The starting design is a 94-residue minibinder against OppD, the ATP-binding protein of a bacterial oligopeptide transporter.

Target sequence: MLTIGEQLCEPPIRHLGATPKAAWHQAIQLLSEVGLARGDSLMTRYPHQLSGGMLQRVMIAMALSCRPKLLIADEPTTALDVTVQAQILRLLRDRARASQMAMMLITHDLGVIAQMAEQVVVMYAGRIVEQGATALVLRHPQHPYTRG

Starting binder: GDDADAFRSRLWPGRSLIFFNRPDFVEDLEDEEDLEILSPRDEEESEEAQAAVLRILASIFDRLAAAADDDGDDDAARFYRAIRDALRRQARRL

Structure prediction before any mutation:
């Protein structure tokens, strides 16, 4: 079982050649950037000691630790209450804009799409039923499933 | 039972909305760390089901690349194909 700090430090050390000291400082910075201001104290904690919202923020920090060019987030807020969900979605949007990272969110919630996407692909039963710029798809839905 | 077969069973019975935030073109996703998948999915999903979802996602980007070709947007087409290929590589690792 690994602490939060061990999990956050391993990818940059392994993939980017970071020193342990640099990885530790980056991890604390990432925790701050995802809204967890007590980074030093969290580095020694284990995942089971965190609330669902805190753990989701740590999971985001881990996904960002090697500065990916593309992040695919599959239902990143499904298990969270609506207030925490909104915070997580704003975090993801703001980081993608700041980092010029491509991001794909898989969700069933149109409110998530309205907050997040430049482009949307609507699927039903495994098929693409509508696609286009978010403003156009949400303002002028063409498929009955999208309107619902 | 064992009807919890993967992301596809979640996609099939209800809406599955996929959206995309692309700031700039990325022509190549060669390194393993270039693509990250953040999923809080439980461990019950089989590798076969996970791979099937990745292949479905890859086909979406294949179609997006074709649409970008039709629009004459060569940079977008290359970006979408790079994503398709990275997803296919990930599916093969499972």
């Amino acid at each position: 079982m690994l602490t939060i700090g061990e999990q956050l430090c391993e990818p940059p050390i392994r993939h980017l050649g970071a020193t342990p000291k640099a990885a530790w400082h980056q991890a604390i910075q990432l925790l701050s950037e995802v809204g967890l201001a007590r980074g030093d104290s969290l580095m020694t904690r284990y995942p089971h000691q965190l609330s669902g919202g805190m753990l989701q923020r740590v999971m985001i920090a881990m996904a960002l630790s090697c500065r990916p060019k593309l992040l695919i987030a599959d239902e990143p807020t499904t298990a969270l209450d609506v207030t925490v969900q909104a915070q997580i979605l704003r975090l993801l949007r703001d980081r993608a804009r700041a980092s010029q990272m491509a991001m794909m969110l898989i969700t069933h919630d149109l409110g998530v799409i309205a907050q997040m996407a430049e482009q949307v692909v609507v699927m039903y039963a495994g098929r693409i039923v509508e696609q286009g710029a978010t403003a156009l798809v949400l303002r002028h839905p063409q498929h009955p499933y999208t309107r619902g | 039972g064992d009807d919890a077969d993967a992301f596809r069973s979640r996609l099939w019975p209800g809406r599955s909305l996929i959206f995309f935030n692309r700031p700039d073109f990325v022509e190549d996703l060669e390194d393993e760390e270039d693509l990250e998948i953040l999923s809080p999915r439980d461990e019950e999903e089989s590798e076969e089901a996970q791979a099937a979802v990745l292949r479905i996602l890859a086909s979406i980007f294949d179609r997006l690349a074709a649409a970008a070709d039709d629009d004459g947007d060569d940079d977008a087409a290359r970006f979408y194909r790079a994503i398709r290929d990275a997803l296919r590589r990930q599916a093969r690792r499972l």

All structures and binding effects here are computed, not measured.

The binder's second strand runs along target Leu70 to Asp74, with backbone hydrogen bonds from binder Glu36 and Leu38. On its first strand, Phe20 rests against target Met103, while its second and third helices cover target Leu70, Ile72, Ala102, Met104 and Met123. Each mutant is made from the best design so far, called the parent.

## Mutant 1

With Leu17→Pro + Asn21→His + Pro23→Ile, the predicted interaction with the target suffers. In the parent, first-strand Leu17 and Asn21 only graze the target, and loop residue Pro23 meets target Ala102. The mutant cannot be placed reliably, so contacts offer no explanation. Proline lacks a backbone NH and may disrupt the strand, but its effect is not isolated.

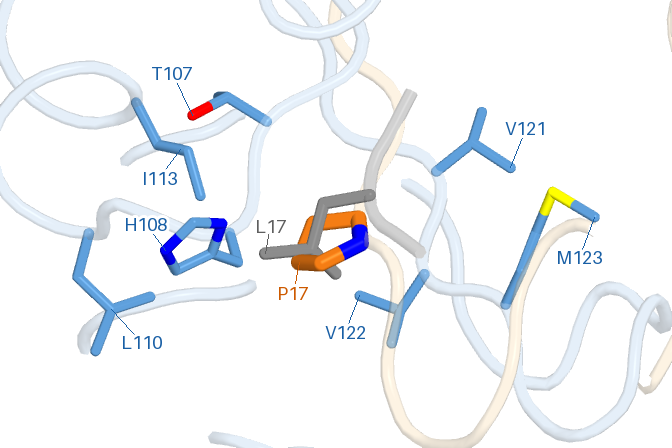
Leu17→Pro, with the old side chain gray, the new one orange, and target residues including Thr107, Ile113 and Val121 blue. Throughout, dashed lines are the polar contacts of just the one model drawn; the description keeps to bonds found in a majority of the models.

## Mutant 2

Leu35→Arg + Glu36→Lys versus the parent: a large advantage to the parent in predicted binding. On the second strand, Leu35 lies against target Leu70 and Ile72, and Glu36 against target Ala63 and Pro68. No dependable pose emerges for the mutant. Added positive charge plausibly suits this nonpolar surface poorly.

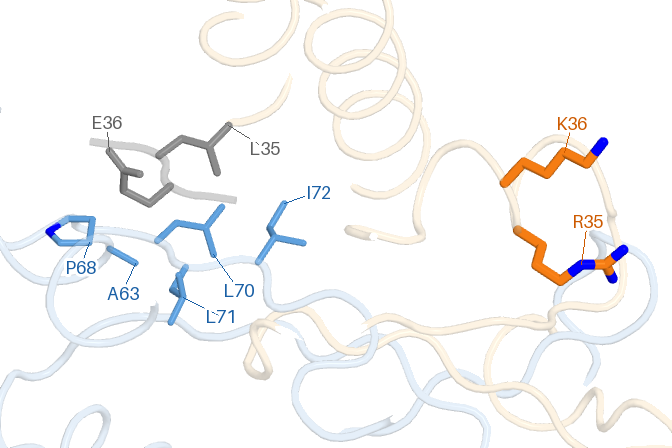
Leu35→Arg + Glu36→Lys laid onto the parent's pose, near target Ala63, Pro68, Leu70 and Ile72.

## Mutant 3

Taken alone, Phe20→Val may well bind more tightly than the parent, according to the prediction. This first-strand position goes from packing against target Met103 to lightly brushing Met103 and Met104, so extra contact does not explain the gain. Valine is smaller and favors strand geometry, which may help the strand settle. Val20 is carried forward.

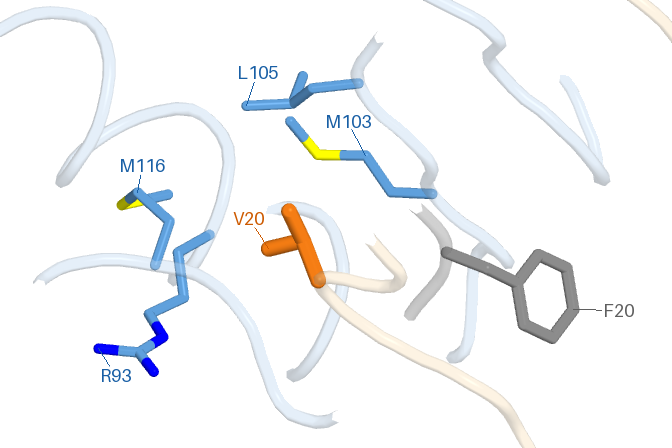
Phe20→Val near target Arg93, Met103, Leu105 and Met116, with the old binder laid onto the new pose.

## Mutant 4

Glu32→Met + Ile37→Val is predicted to underperform the parent by a wide margin. Loop position 32 loses its faint contact with target His15, while second-strand position 37 still just reaches target Ile72. Elsewhere, target Lys69 loses its salt bridge with binder Glu27 and its packing with binder Leu29. These indirect losses may matter more than the local ones.

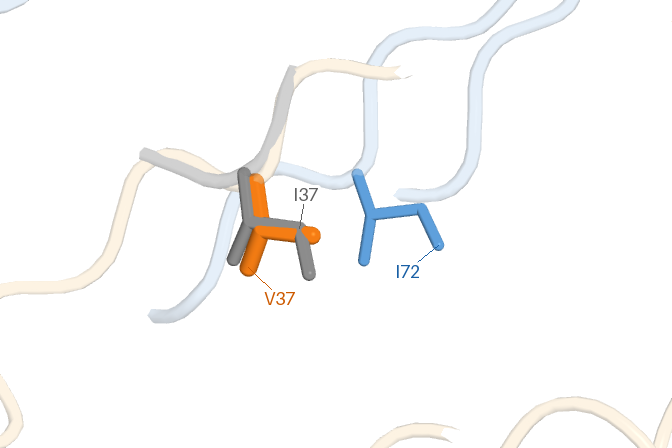
Ile37→Val beside target Ile72.

## Mutant 5

The modelled interaction suffers badly with Ile18→Met + Phe19→Gln + Asn21→Asp. First-strand positions 18 and 19 actually gain packing, along with backbone bonds to target Val121 and Leu105, respectively. Asp21 keeps the backbone pairing with target Met103, but loses asparagine's hydrogen bond to target Met101 and sits near target Glu118. Charge repulsion could contribute, though the changes are not separated.

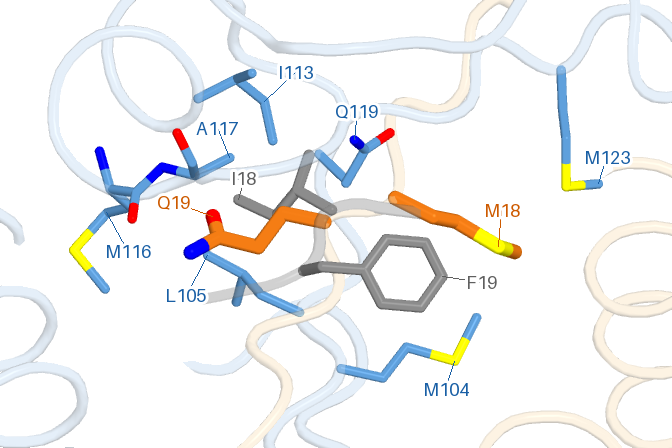
Ile18→Met + Phe19→Gln among target Met104, Leu105, Ile113 and Ala117.

## Mutant 6

Ser9→Arg + Val20→Ala + Asn21→Pro against the parent: predicted binding favors the parent. Position 9, in the first helix, makes no lasting contact either way. Ala20 packs against target Glu118 and Gln119, while Pro21 loses the hydrogen bonds to target Met101 and Met103. Proline's inability to donate such bonds is a plausible cause. Binder Pro23, Leu35 and Leu38 also lose some packing.

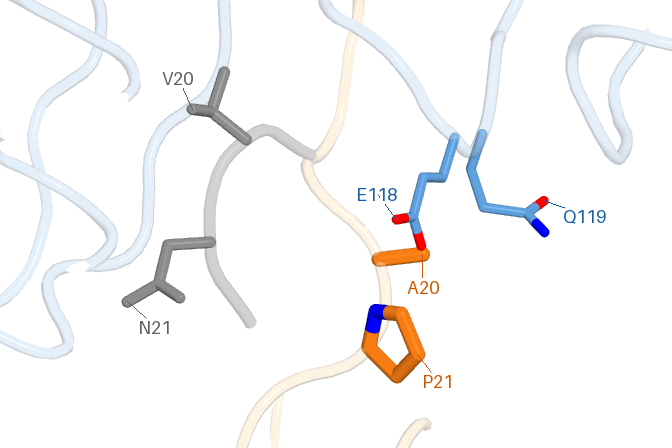
Val20→Ala + Asn21→Pro near target Glu118 and Gln119, with the old binder laid onto the new pose.

## Mutant 7

The Arg15→Ile + Leu17→Met + Glu36→Arg mutant is expected to bind less tightly than the parent. Loop position 15 trades a backbone bond to target Tyr145 for one to Met123 and packs along target Ile106 to His108. Met17 also gains packing. Arg36 retains its strand pairing but loses target Ala63. Positive charge at 36 may be unhelpful, as in mutant 2, but the contacts give no clear answer.

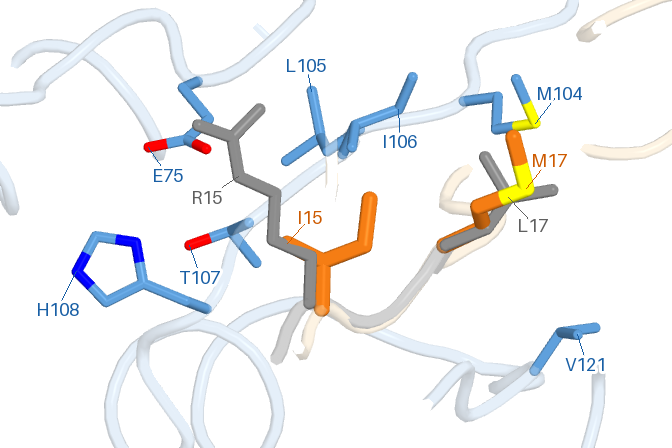
Arg15→Ile + Leu17→Met beside target Glu75, Met104, Ile106 and His108.

## Mutant 8

With Trp12→Tyr + Phe19→Trp, the binder outperforms the parent in predicted binding. Loop position 12 has no stable contact before or after. Where Phe19 only skims the surface, Trp19 packs against target Leu70, Met103, Met104 and Gln119, and its backbone bonds to target Glu118 and Gln119. The larger ring may seat the first strand better, although neither change is tested alone. Both are carried forward.

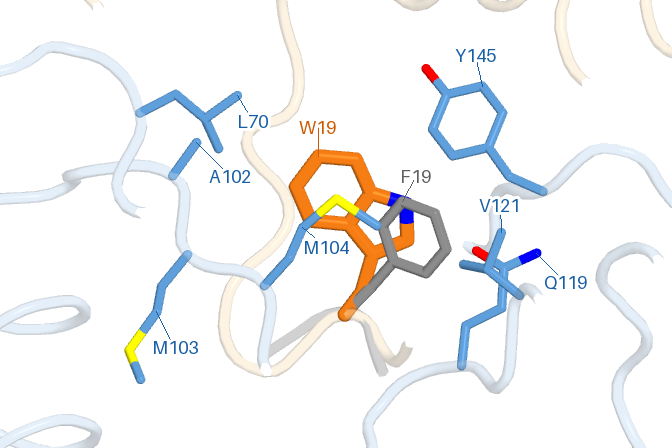
Phe19→Trp among target Leu70, Met103, Met104 and Gln119.

## Mutant 9

The computed interaction suffers heavily with Arg22→Val + Glu33→Tyr. Both sit in loops: the parent's Arg22 makes a backbone hydrogen bond to target Glu118, and its Glu33 lies against target His15, Leu16 and Cys66. The mutant's placement is too uncertain to show which change is responsible.

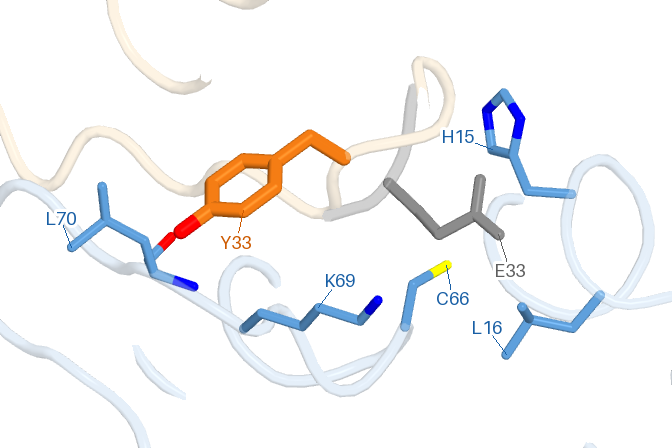
Glu33→Tyr laid onto the parent's pose, near target His15, Leu16 and Cys66.

## Mutant 10

Asp34→Leu versus the parent: a large predicted advantage to the parent. This loop residue, just before the second strand, keeps its backbone bonds to target Lys69 and Leu70 and still packs against the lysine. However, leucine cannot form aspartate's salt bridge with it, and binder Asp28 loses its backbone bond there too. The charge pair probably helps anchor the loop.

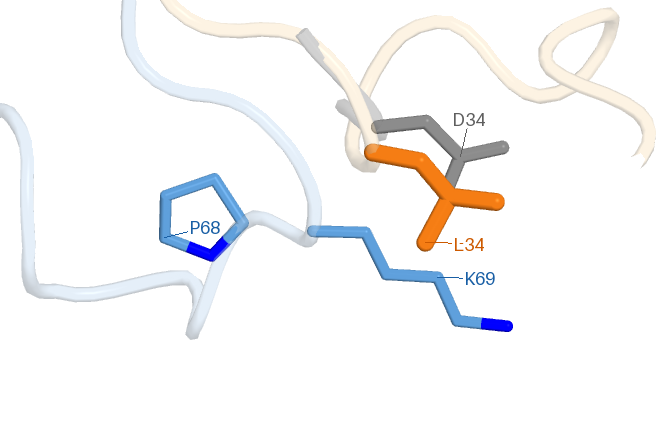
Asp34→Leu beside target Pro68 and Lys69.

## Mutant 11

As modelled, Leu17→Val + Val20→Asn + Glu27→Ala may well bind far less tightly than the parent. Position 17 moves from target Met104 and Ile106 to Leu110 and Ile113. Asn20 gives up valine's packing against target Arg93, Met103, Leu105 and Met116, and loop residue Ala27 loses the salt bridge to target Lys69. A displaced first strand and the missing charge could both contribute.

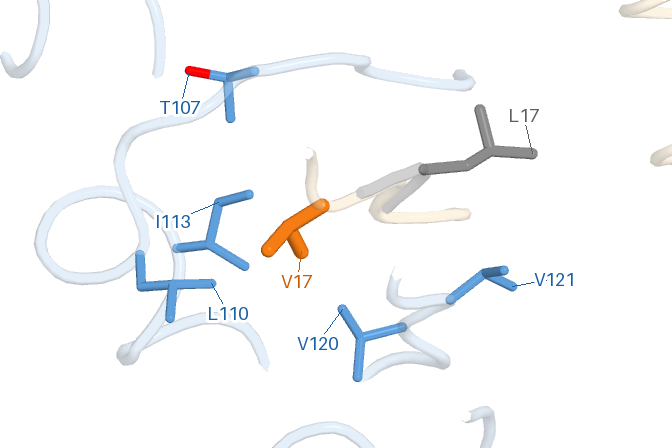
Leu17→Val near target Thr107, Leu110 and Ile113, with the old binder laid onto the new pose.

## Mutant 12

Leu17→Trp + Phe61→Met + Leu64→Phe is computed to underperform the parent. Trp17 leaves target Met104 and Ile106 for a broad patch including Leu110, Ile113 and Val122. In the second helix, Met61 keeps target Met104 but loses Ile72, and Phe64 still meets target Val121. The pose shifts, and binder Arg15 loses its salt bridge to target Glu75. The new packing apparently does not repay the rearrangement.

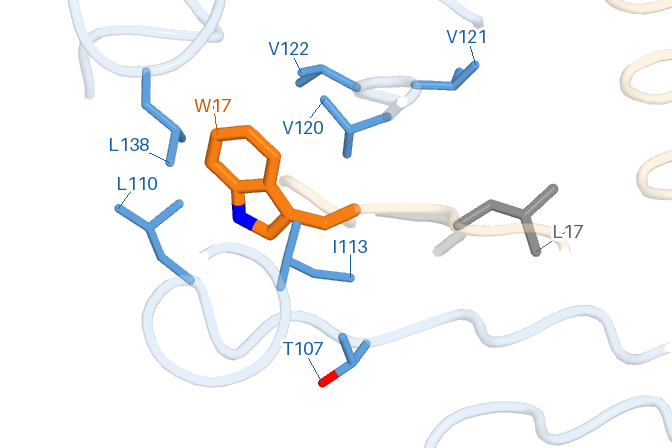
Leu17→Trp near target Leu110, Ile113, Val122 and Leu138, with the old binder laid onto the new pose.

## Mutant 13

With Glu36→Tyr + Ile37→Leu + Asp71→Tyr, the predicted interaction benefits. Tyr36 preserves the strand pairing and adds target Cys66 to its contacts with Ala63, Pro68 and Leu71, a nonpolar patch that may prefer a ring to a carboxylate. Leu37 packs against target Ile72, which isoleucine only grazes. In the second helix, Tyr71 newly reaches target Glu130 and hydrogen-bonds to it. Any of these could help, and all three are carried forward.

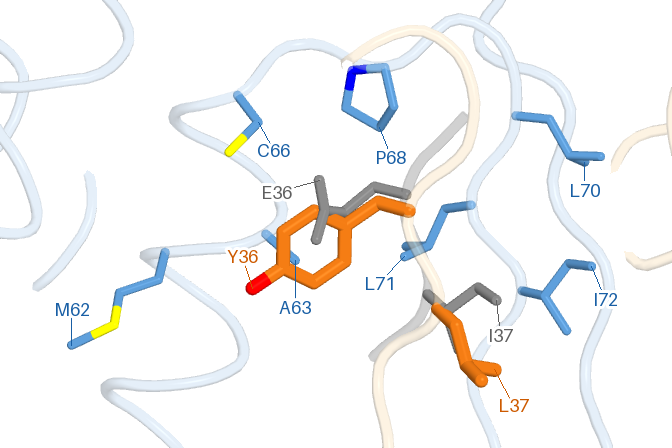
Glu36→Tyr + Ile37→Leu among target Ala63, Cys66, Pro68 and Ile72.

## Mutant 14

Glu33→Pro against the parent: computed binding strongly favors the parent. Both residues touch target His15, so the local contact does not explain the drop. Farther away, binder Leu17 loses packing with target Val121 and a backbone bond to Val122. Proline may constrain the loop in a way that disturbs the first strand.

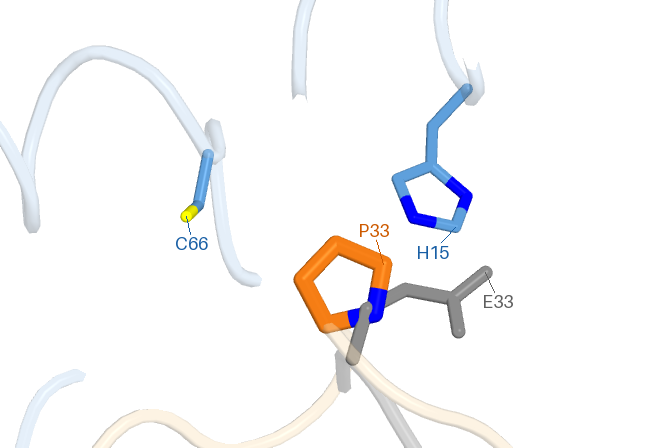
Glu33→Pro beside target His15 and Cys66.

## Mutant 15

On its own, Leu64→Val is predicted to bind about as tightly as the parent. The shorter side chain on the second helix keeps target Val121 but no longer reaches Ile128, suggesting that this contact is dispensable. The parent keeps Leu64.

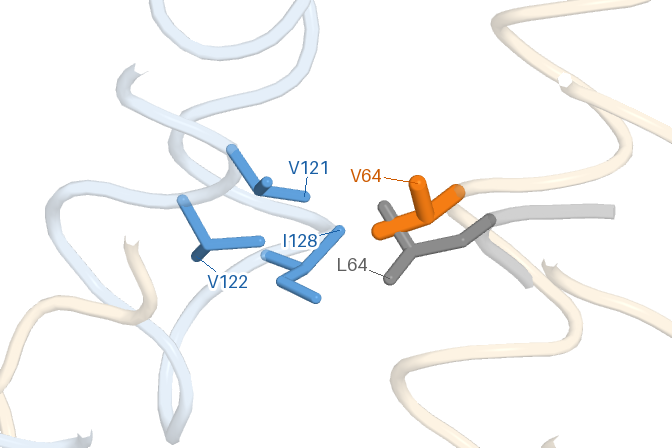
Leu64→Val near target Val121, Val122 and Ile128.

## Mutant 16

With Ile18→Ala + Val20→Asn, the binder falls far short of the parent in predicted binding. Both first-strand positions keep their backbone pairing. Ala18 retains target Ile113 but loses packing against Leu105, Met116, Ala117 and Val120. Asn20 exchanges valine's packing for a hydrogen bond to the backbone of target Met116. Hydrogen bonds seem unable to replace the lost nonpolar contact.

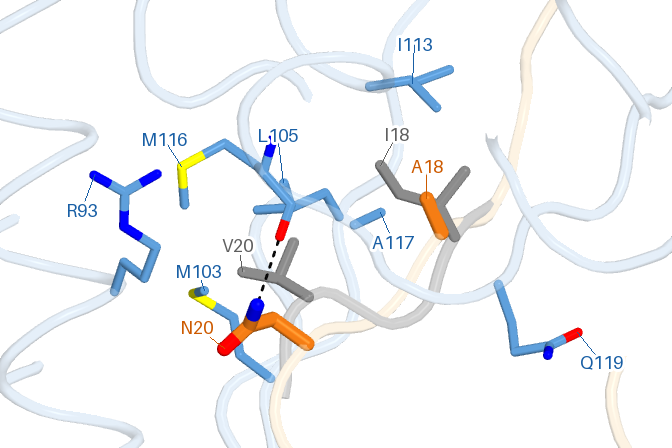
Ile18→Ala + Val20→Asn among target Met103, Leu105, Ile113 and Met116.

## Mutant 17

The modelled interaction suffers greatly with Leu35→Val + Leu38→Arg. On the second strand, Val35 keeps target Leu70 but loses Ile72. Arg38 retains its backbone bonds and target Met59, but loses Ile60 and Ala73. A shortened side chain and a charge on a nonpolar patch are both plausible costs.

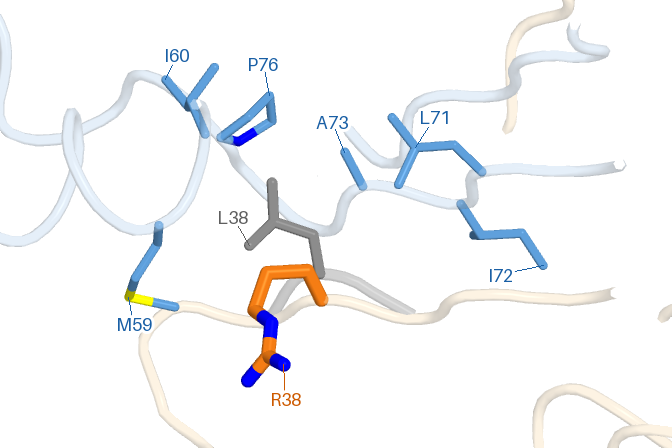
Leu38→Arg among target Met59, Ile60 and Ala73.

## Final design

The best design is mutant 13, which carries Trp12→Tyr + Phe19→Trp + Phe20→Val + Glu36→Tyr + Ile37→Leu + Asp71→Tyr. It is predicted to bind far better than the starting design, and its interface is modelled with confidence.

Final binder: GDDADAFRSRLYPGRSLIWVNRPDFVEDLEDEEDLYLLSPRDEEESEEAQAAVLRILASIFDRLAAAADDYGDDDAARFYRAIRDALRRQARRL

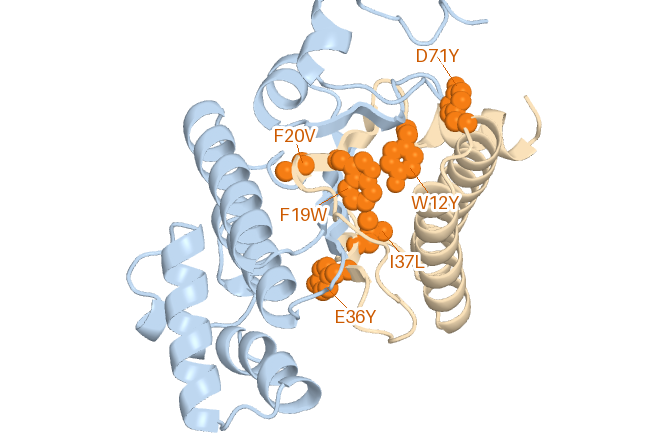
The final complex, with the target pale blue, the binder pale orange and side chains that differ from the start as orange spheres.

## What the target wants

The predictions favor two binder strands that pair with the target's backbone and cover its nonpolar side chains. On the first, they favor leucine at 17, a substantial aliphatic residue at 18, tryptophan at 19 and compact valine at 20, facing target Met103 to Ile106 and Met116 to Val122. Neutral Asn21 finishes this strand with hydrogen bonds. On the second, they favor leucines at 35, 37 and 38 and tyrosine at 36, over target Leu70 to Ala73 and the neighboring helix.

At the edges, the clearest predicted preference is an acidic residue at binder position 34, opposite target Lys69. Binder Arg15 pairs with target Glu75, and binder Tyr12 and Tyr71 hydrogen-bond to target Asp74 and Glu130, though their separate contributions are unknown. Binder Phe61 covers target Ile72 and Met104, while position 64 accepts leucine or valine.

The predictions disfavor proline at 33 and leucine at 34. Combined changes also argue, less directly, against proline in the first strand, positive charge in the second, very small or polar residues at 18 and 20, and aspartate at 21. New contacts are not enough on their own, especially when they displace existing ones.